Q: The target is a DUF5082 domain-containing protein from Clostridium.

Target sequence: MGDKEYYKTKMVEYEKARDKLASYKEELDRYLDSCRTDFKDFNTVYEASYNLQGEVMDNFNYKSEDFSKEVNQLFGKIEDDISIIDNQRAEADELYNKYRQLYEEACECDN

Starting antibody Fv, numbered sequentially along each chain: VH: QVQLQQSGTELVMPGASVKMSCKASGYTFTDYDMHWVKQRPGQGLEWIGSINPGKGKTSHNEKFKGKATLTVDESSSTAYMQLSSLTSEDSAVYFCSRVDPPLGIGDYWGQGTSVTVSS VL: DIVLTQSPAILSVSPGERVSFSCRASQNVYQLLHWYQQRTNESPRLIIKYDDMLESGIPSRFSGSGSGTDFTLSINSVESEDIADYYCQQSTYDPTTFGGGTKLELK

Backbone model:
Amino acid sequence: MGDKEYYKTKMVEYEKARDKLASYKEELDRYLDSCRTDFKDFNTVYEASYNLQGEVMDNFNYKSEDFSKEVNQLFGKIEDDISIIDNQRAEADELYNKYRQLYEEACECDN
Amino acid sequence: QVQLQQSGTELVMPGASVKMSCKASGYTFTDYDMHWVKQRPGQGLEWIGSINPGKGKTSHNEKFKGKATLTVDESSSTAYMQLSSLTSEDSAVYFCSRVDPPLGIGDYWGQGTSVTVSS
Amino acid sequence: DIVLTQSPAILSVSPGERVSFSCRASQNVYQLLHWYQQRTNESPRLIIKYDDMLESGIPSRFSGSGSGTDFTLSINSVESEDIADYYCQQSTYDPTTFGGGTKLELK
Repeated sequence: MGDKEYYKTKMVEYEKARDKLASYKEELDRYLDSCRTDFKDFNTVYEASYNLQGEVMDNFNYKSEDFSKEVNQLFGKIEDDISIIDNQRAEADELYNKYRQLYEEACECDN
Repeated sequence: QVQLQQSGTELVMPGASVKMSCKASGYTFTDYDMHWVKQRPGQGLEWIGSINPGKGKTSHNEKFKGKATLTVDESSSTAYMQLSSLTSEDSAVYFCSRVDPPLGIGDYWGQGTSVTVSS
Repeated sequence: DIVLTQSPAILSVSPGERVSFSCRASQNVYQLLHWYQQRTNESPRLIIKYDDMLESGIPSRFSGSGSGTDFTLSINSVESEDIADYYCQQSTYDPTTFGGGTKLELK
């Protein structure tokens, strides 16, 4: 494989990799936003229901705090996964730009 | 052409150390990470660790911390792996592999170095 | 560590048959799942990357598919040169891990 064809091949591969990773990041971003909205809506309904049922339920508030802690840990994991995917997307984009430049330079030398 | 030429077969005694090499050519040595992979006879592949030749930064599978030491000589485009305190569990073929950072895929592999730890 | 479970351990086929290799991850690896071929006494050779991208120089009879935790490598018409061990690899999480392999052999 000549240098020009090699550069084009790598450029196309990193573009595809970048675009795949970007799509996954967008999907995870939307998923996280949906989960945060559901959690907020749950807390609103939960607080209204609790207030109607009485003030003796301090133990119930304690269990609600444990649930919130678990949900926030899940949010943390999703955010960590988004960061992993975005870092790899960014490096694929850097490699795409590197090989695009090399390919364009190889094309100029042929002309 | 990208080539990874590994050093030859090692026959060693238990408790000894061995240092093997992987000489790279056909690409800019500092642009790619070098991975090391273990394969015991009739077994699958196990990642040992990686080294960034430009920065010297290493990463290890926890299982191999203290067992494997990864170094490079940038001037000769050669990566090295030293295995210490050898046991029969270390008898295997060891591959070096060029890896696109941070993609983690081995696009070119050396021919392997066979290590046999005699009883 | 992410466990990759490949099944079956051995596939026996005749030339010209379609064959599929399974790789199941212990958690979501987001298509950072790759396939290698290793012939007897040879080094591994990258064949599929990012779940479904064919490596340059690999015959088009090879293909990959899957999502999240379940991945498949397929050969649509097996040739004798395809007799080898096949391994999947995930590169999402440290440490990178490989599956136990599936051996392809002729009947």

A: Every structure here, and every gain, loss or tie, is computed rather than measured.

Q: What happens with R to P at heavy position 98, Y to W at light 30 and S to A at light 56?

A: This mutant underperforms the starting design in silico. Light Y30, in CDR-L1, lies against target Y24, L28, D81 and I85 and hydrogen-bonds to D81; tryptophan keeps only that bond and the L28 contact. Light A56 loses serine's hydrogen bond to target E13, while heavy R98 had little contact to lose.

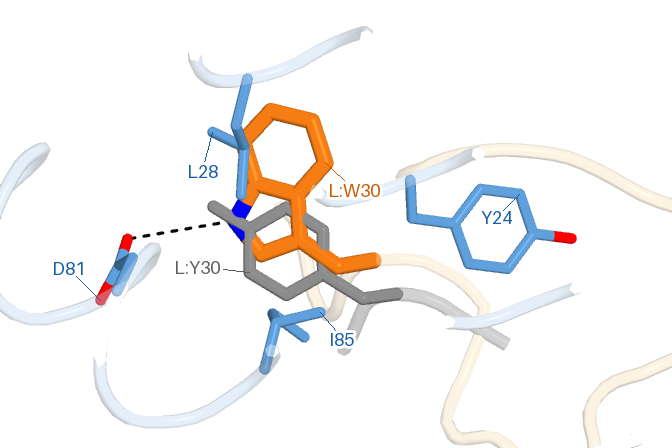
Light Y to W at 30 beside target Y24, L28, D81 and I85, with old side chains gray, new ones orange and the target blue. Throughout, dashed lines are the polar contacts of just the one model drawn; some don't hold up in repeat predictions, and the text doesn't count them.

Q: What about D to E at heavy 31, Q to Y at light 27 and K to H at light 49?

A: Predicted affinity decreases, and the complex cannot be placed reliably. Heavy D31 and the framework residue light K49 form salt bridges with target K98 and E13, while light Q27 only grazes the target. Histidine is mostly uncharged, so weakening the E13 pairing is one possible cause.

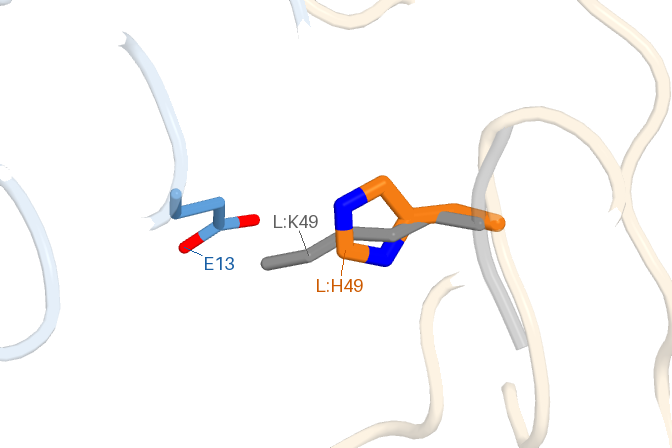
Light K to H at 49, near target E13.

Q: And Q to G at light 31, with Y to F at light 50?

A: The pair is predicted to boost binding and becomes the best design so far. In CDR-L2, light F50 keeps tyrosine's contact with target A17 and adds K20, which light M53 lets go. Glycine gives up glutamine's packing and hydrogen bond with target Y24, so the contacts don't readily explain the gain.

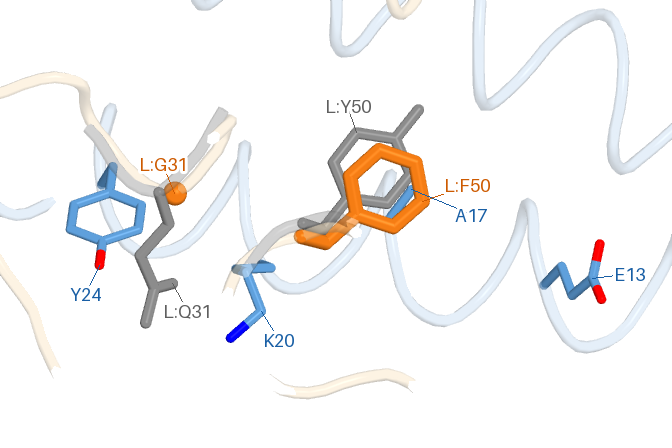
Light Y to F at 50 and Q to G at 31, with target E13, A17, K20 and Y24.

Q: On that design, what do D to V at heavy 100, L to I at light 32 and S to I at light 56 do?

A: They come out ahead in the prediction, and all three are carried forward. Light S56 by now only brushes the target, whereas isoleucine nestles against target Y6, T9, K10 and E13, plausibly burying more nonpolar surface. In CDR-H3, heavy V100 trades a hydrogen bond to target Y14 for contact with E91, and heavy P102 gains a backbone bond to target Q88. Light I32 keeps leucine's partners, target L21 and Q88.

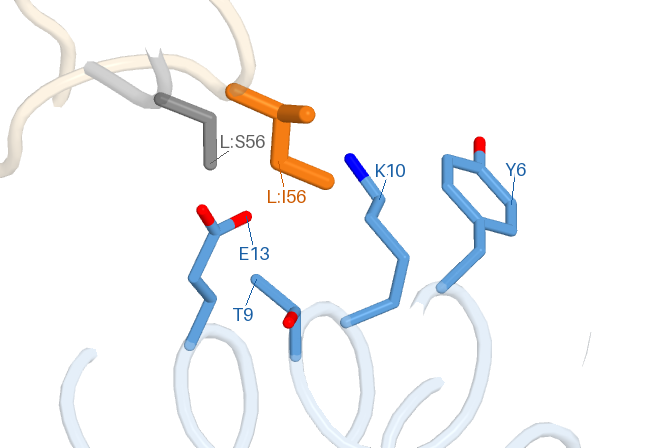
Light S to I at 56, among target Y6, T9, K10 and E13.

Q: How does Y to W at light 30 fare alongside M to D at light 53?

A: The mutant falls far behind in the prediction, and the antibody shifts. Light W30 loses target Y24 and the D81 hydrogen bond. Light D53 gains a salt bridge to target K20 but abandons methionine's contacts with E13 and A17. The heavy P102 backbone bond to target Q88 also disappears.

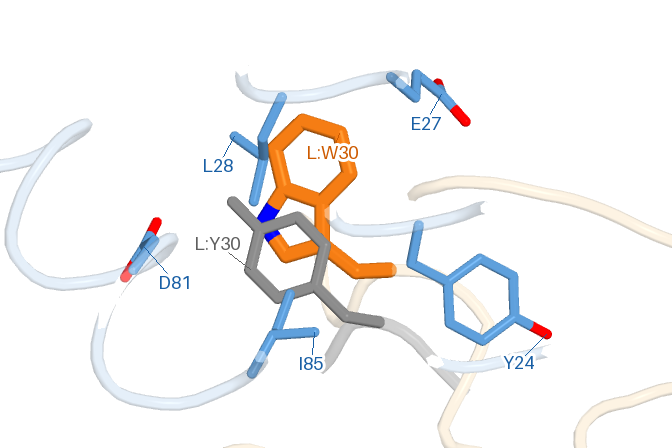
Light Y to W at 30, with target Y24, E27, L28, D81 and I85.

Q: What of F back to Y at light 50, with S to A at light 91?

A: Predicted affinity is essentially unchanged, and neither substitution is kept. Either ring at light 50 rests on target A17. The hydrogen bonds from light 50 to target K20 and light 91 to target Q88 involve backbone and survive, which may explain the tolerance.

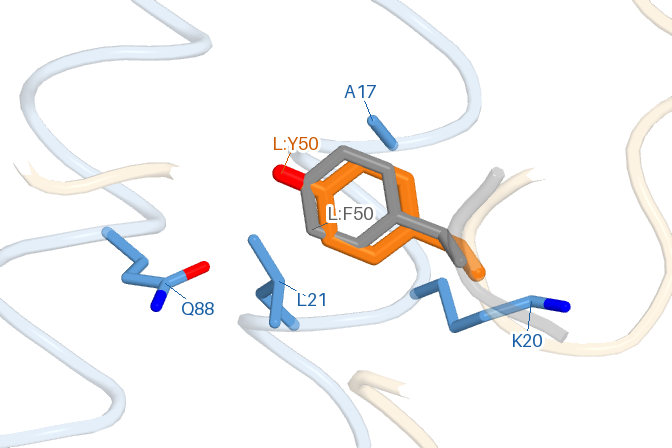
Light F to Y at 50, with target A17, K20, L21 and Q88.

Q: And Y to D at light 30, with I to V at light 56?

A: These are expected to hurt badly. The antibody docks differently, and both positions lose their packing. Aspartate would replace a ring with a negative charge beside target D81, a likely mismatch, though the shorter light V56 may contribute.

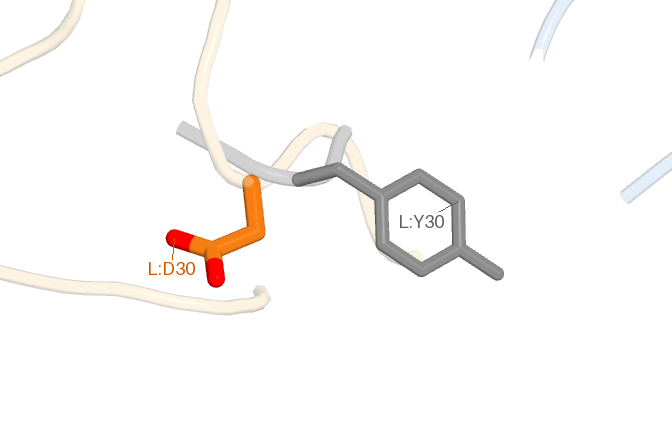
Light Y to D at 30, with the binders superimposed.

Q: What follows from L to I at heavy 103, Y to M at light 30 and E to Q at light 55?

A: Predicted affinity decreases sharply, with no trustworthy binding arrangement. Light Q55 would remove a like charge near target E13, but methionine cannot reproduce the light Y30 bond to target D81. Isoleucine might also fit differently where heavy L103 meets target Q88 and E91.

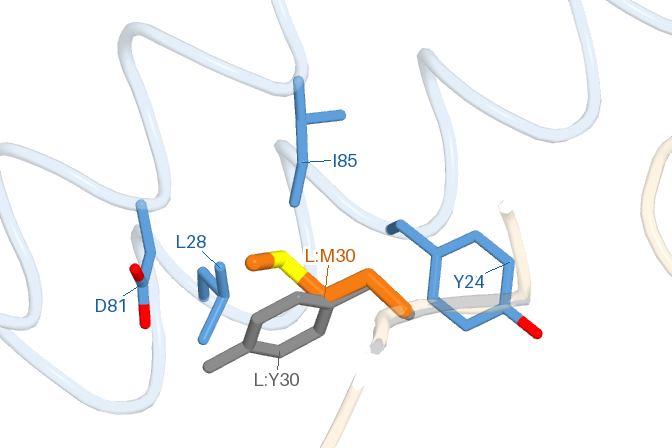
Light Y to M at 30, overlaid on the earlier pose beside target Y24, L28, D81 and I85.

Q: How about M to I at light 53 and T to Y at light 92?

A: This mutant underperforms severely in silico, and its placement is uncertain. Flexible light M53 lies along target E13, K16 and A17, where a branched residue may fit poorly. Light T92 only skims target I84, so the cost of a ring there is unclear.

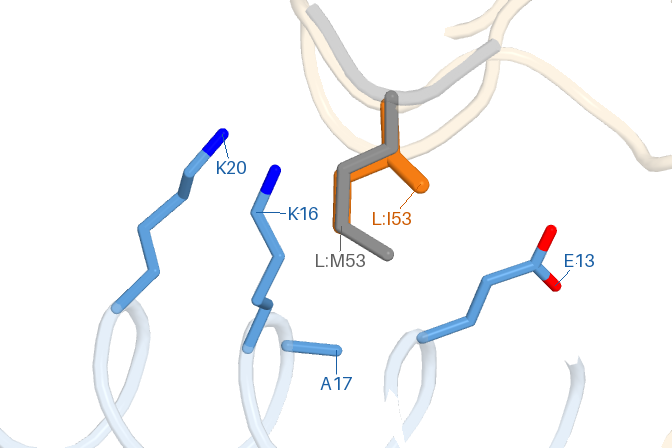
Light M to I at 53, overlaid on the earlier pose beside target E13, K16, A17 and K20.

Q: What about P to E at heavy 102 and I to V at light 32?

A: They are expected to help, and this becomes the best design so far. Heavy E102 keeps proline's contacts with target Q88 and E91, including the backbone bond, and reaches N87. No salt bridge appears there, so reach may matter more than charge. Light V32 retains target Q88 but releases L21, and light K49 regains its packing against target E13.

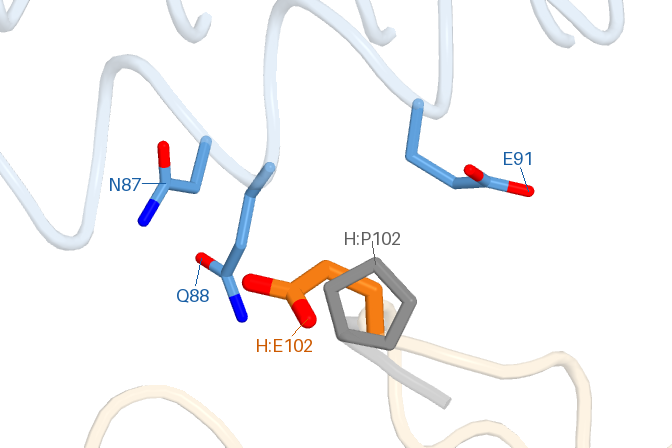
Heavy P to E at 102, with target N87, Q88 and E91.

Q: From there, what do P to H at heavy 101 and V to Y at light 32 do?

A: They are predicted to diminish binding greatly, leaving no dependable model of the complex. Heavy P101 has little contact but may shape CDR-H3. Light 32 has accommodated leucine, isoleucine and valine against target Q88, and tyrosine may be too bulky.

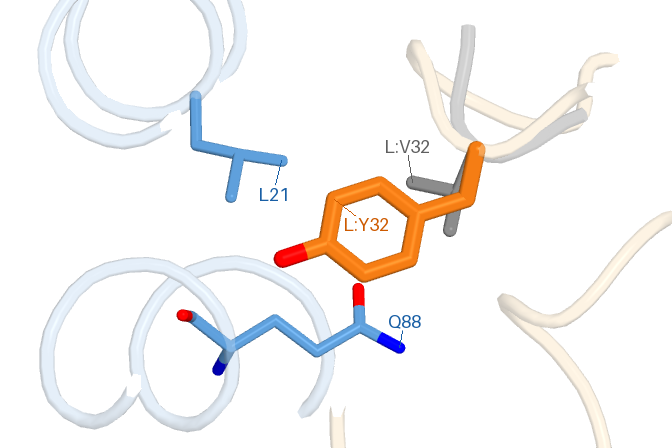
Light V to Y at 32, near target L21 and Q88.

Q: And E to R at heavy 102, L to Y at heavy 103 and Y to D at light 30?

A: The mutant comes out far behind in the prediction, in a different pose. Both heavy positions leave target Q88 and E91, with the new tyrosine settling against target M11, V12 and E15. Light D30 again lacks all of tyrosine's contacts, so the heavy substitutions cannot be blamed alone.

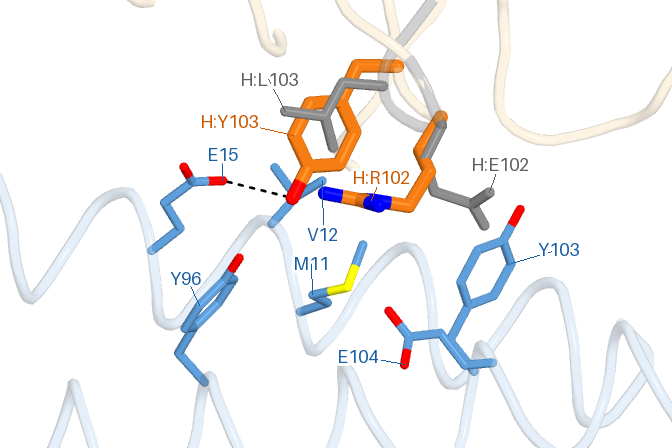
Heavy L to Y at 103 and E to R at 102, superimposed near target M11, V12, E15, Y96, Y103 and E104.

Q: What happens with P to D at heavy 101, E to P at heavy 102 and G to P at light 31?

A: Predicted affinity decreases steeply. Light P31 gains contact with target K20, L21 and Y24, but neighboring light Y30 loses L28 and D81, perhaps because proline constrains the loop. Heavy P102 gives up target N87, and heavy D101 brings a negative charge near target E91.

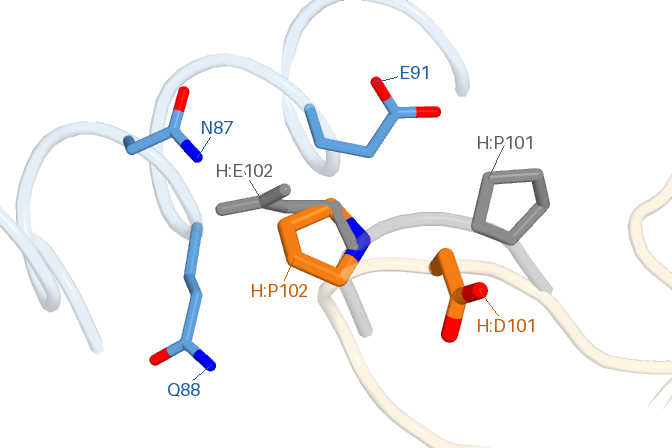
Heavy E to P at 102 and P to D at 101, with target N87, Q88 and E91.

Q: What about Y to F at light 30, with F to Y at light 50?

A: The pair is expected to hurt greatly. The antibody relocates, taking light F30 to target M1 and T9, and light Y50 to V12, E15 and K16. Since light Y50 was tolerated earlier, suspicion falls on losing the light Y30 hydroxyl that bonds to target D81.

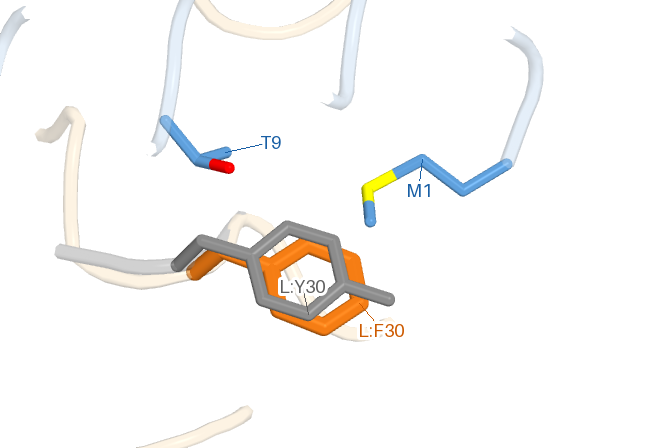
Light Y to F at 30, superimposed near target M1 and T9.

Q: And L to M at heavy 103, L to A at light 54 and S to M at light 91?

A: This mutant underperforms in silico. Heavy M103 keeps target Y14 and E91 but trades Q88 for A92 and L95. Light 54 stays peripheral, and light 91 keeps its backbone bond. Light K49 loses its packing with target E13 and light Y93 its hydrogen bond to target K77, so the cost may be indirect.

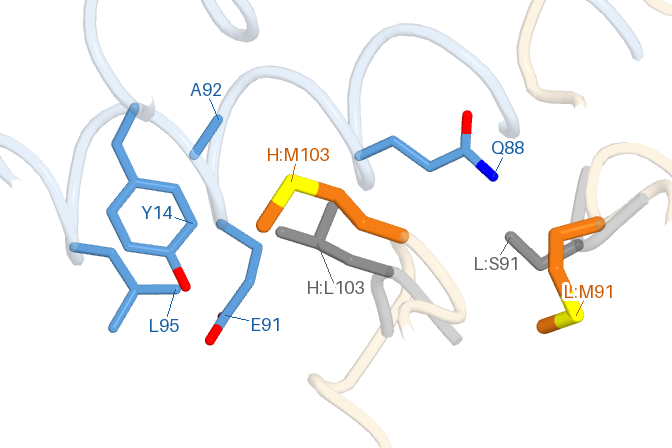
Heavy L to M at 103 and light S to M at 91, with target Y14, Q88, E91, A92 and L95.

Q: How do L to Y at heavy 103, I to P at light 56 and T to R at light 92 fare?

A: They are predicted to diminish binding severely, and no reliable arrangement emerges. Proline may disrupt the contacts of light I56 with target M1, Y6 and T9, while the two larger residues could crowd the region around target Q88.

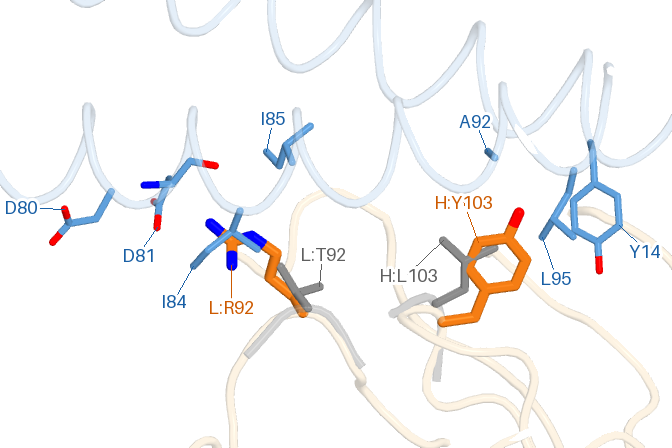
Heavy L to Y at 103 and light T to R at 92, overlaid on the earlier pose near target Y14, D81, I84 and L95.

Q: Which design is best overall?

A: The one with heavy V100 and E102 and light G31, V32, F50 and I56. It far outperforms the start in silico, with a confidently modelled interface.

Its sequence is: VH: QVQLQQSGTELVMPGASVKMSCKASGYTFTDYDMHWVKQRPGQGLEWIGSINPGKGKTSHNEKFKGKATLTVDESSSTAYMQLSSLTSEDSAVYFCSRVVPELGIGDYWGQGTSVTVSS VL: DIVLTQSPAILSVSPGERVSFSCRASQNVYGVLHWYQQRTNESPRLIIKFDDMLEIGIPSRFSGSGSGTDFTLSINSVESEDIADYYCQQSTYDPTTFGGGTKLELK

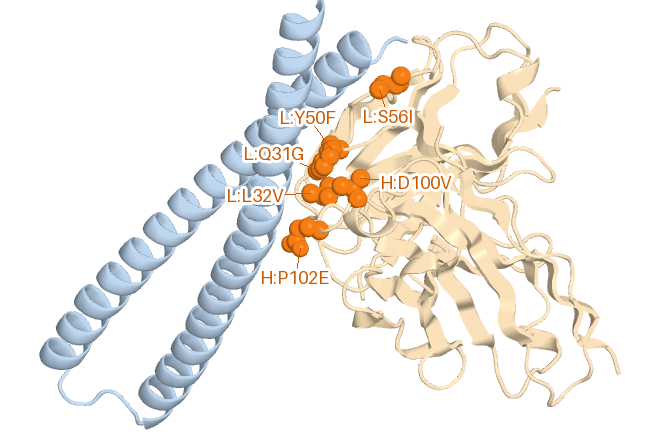
The final complex, with the target pale blue, the binder pale orange and changed side chains as orange spheres.

Q: What does this target want from a binder?

A: The predictions favor tyrosine at light 30, its ring against target Y24, L28 and I85 and its hydroxyl at D81, with light Y93 also bonding to target D81 and K77. Along the target's first helix, they favor phenylalanine or tyrosine at light 50, methionine at 53 and isoleucine at 56, with light K49 paired to target E13 and light D52 to K16 and K20. Around target Q88, they favor heavy E102 and L103, a modest aliphatic residue at light 32, and backbone hydrogen bonds.

They disfavor replacing light Y30 or M53 or heavy P101 or L103, placing proline at light 31 or 56, and adding bulk at light 32 or 92. Because substitutions always came in groups, each of these preferences is an inference.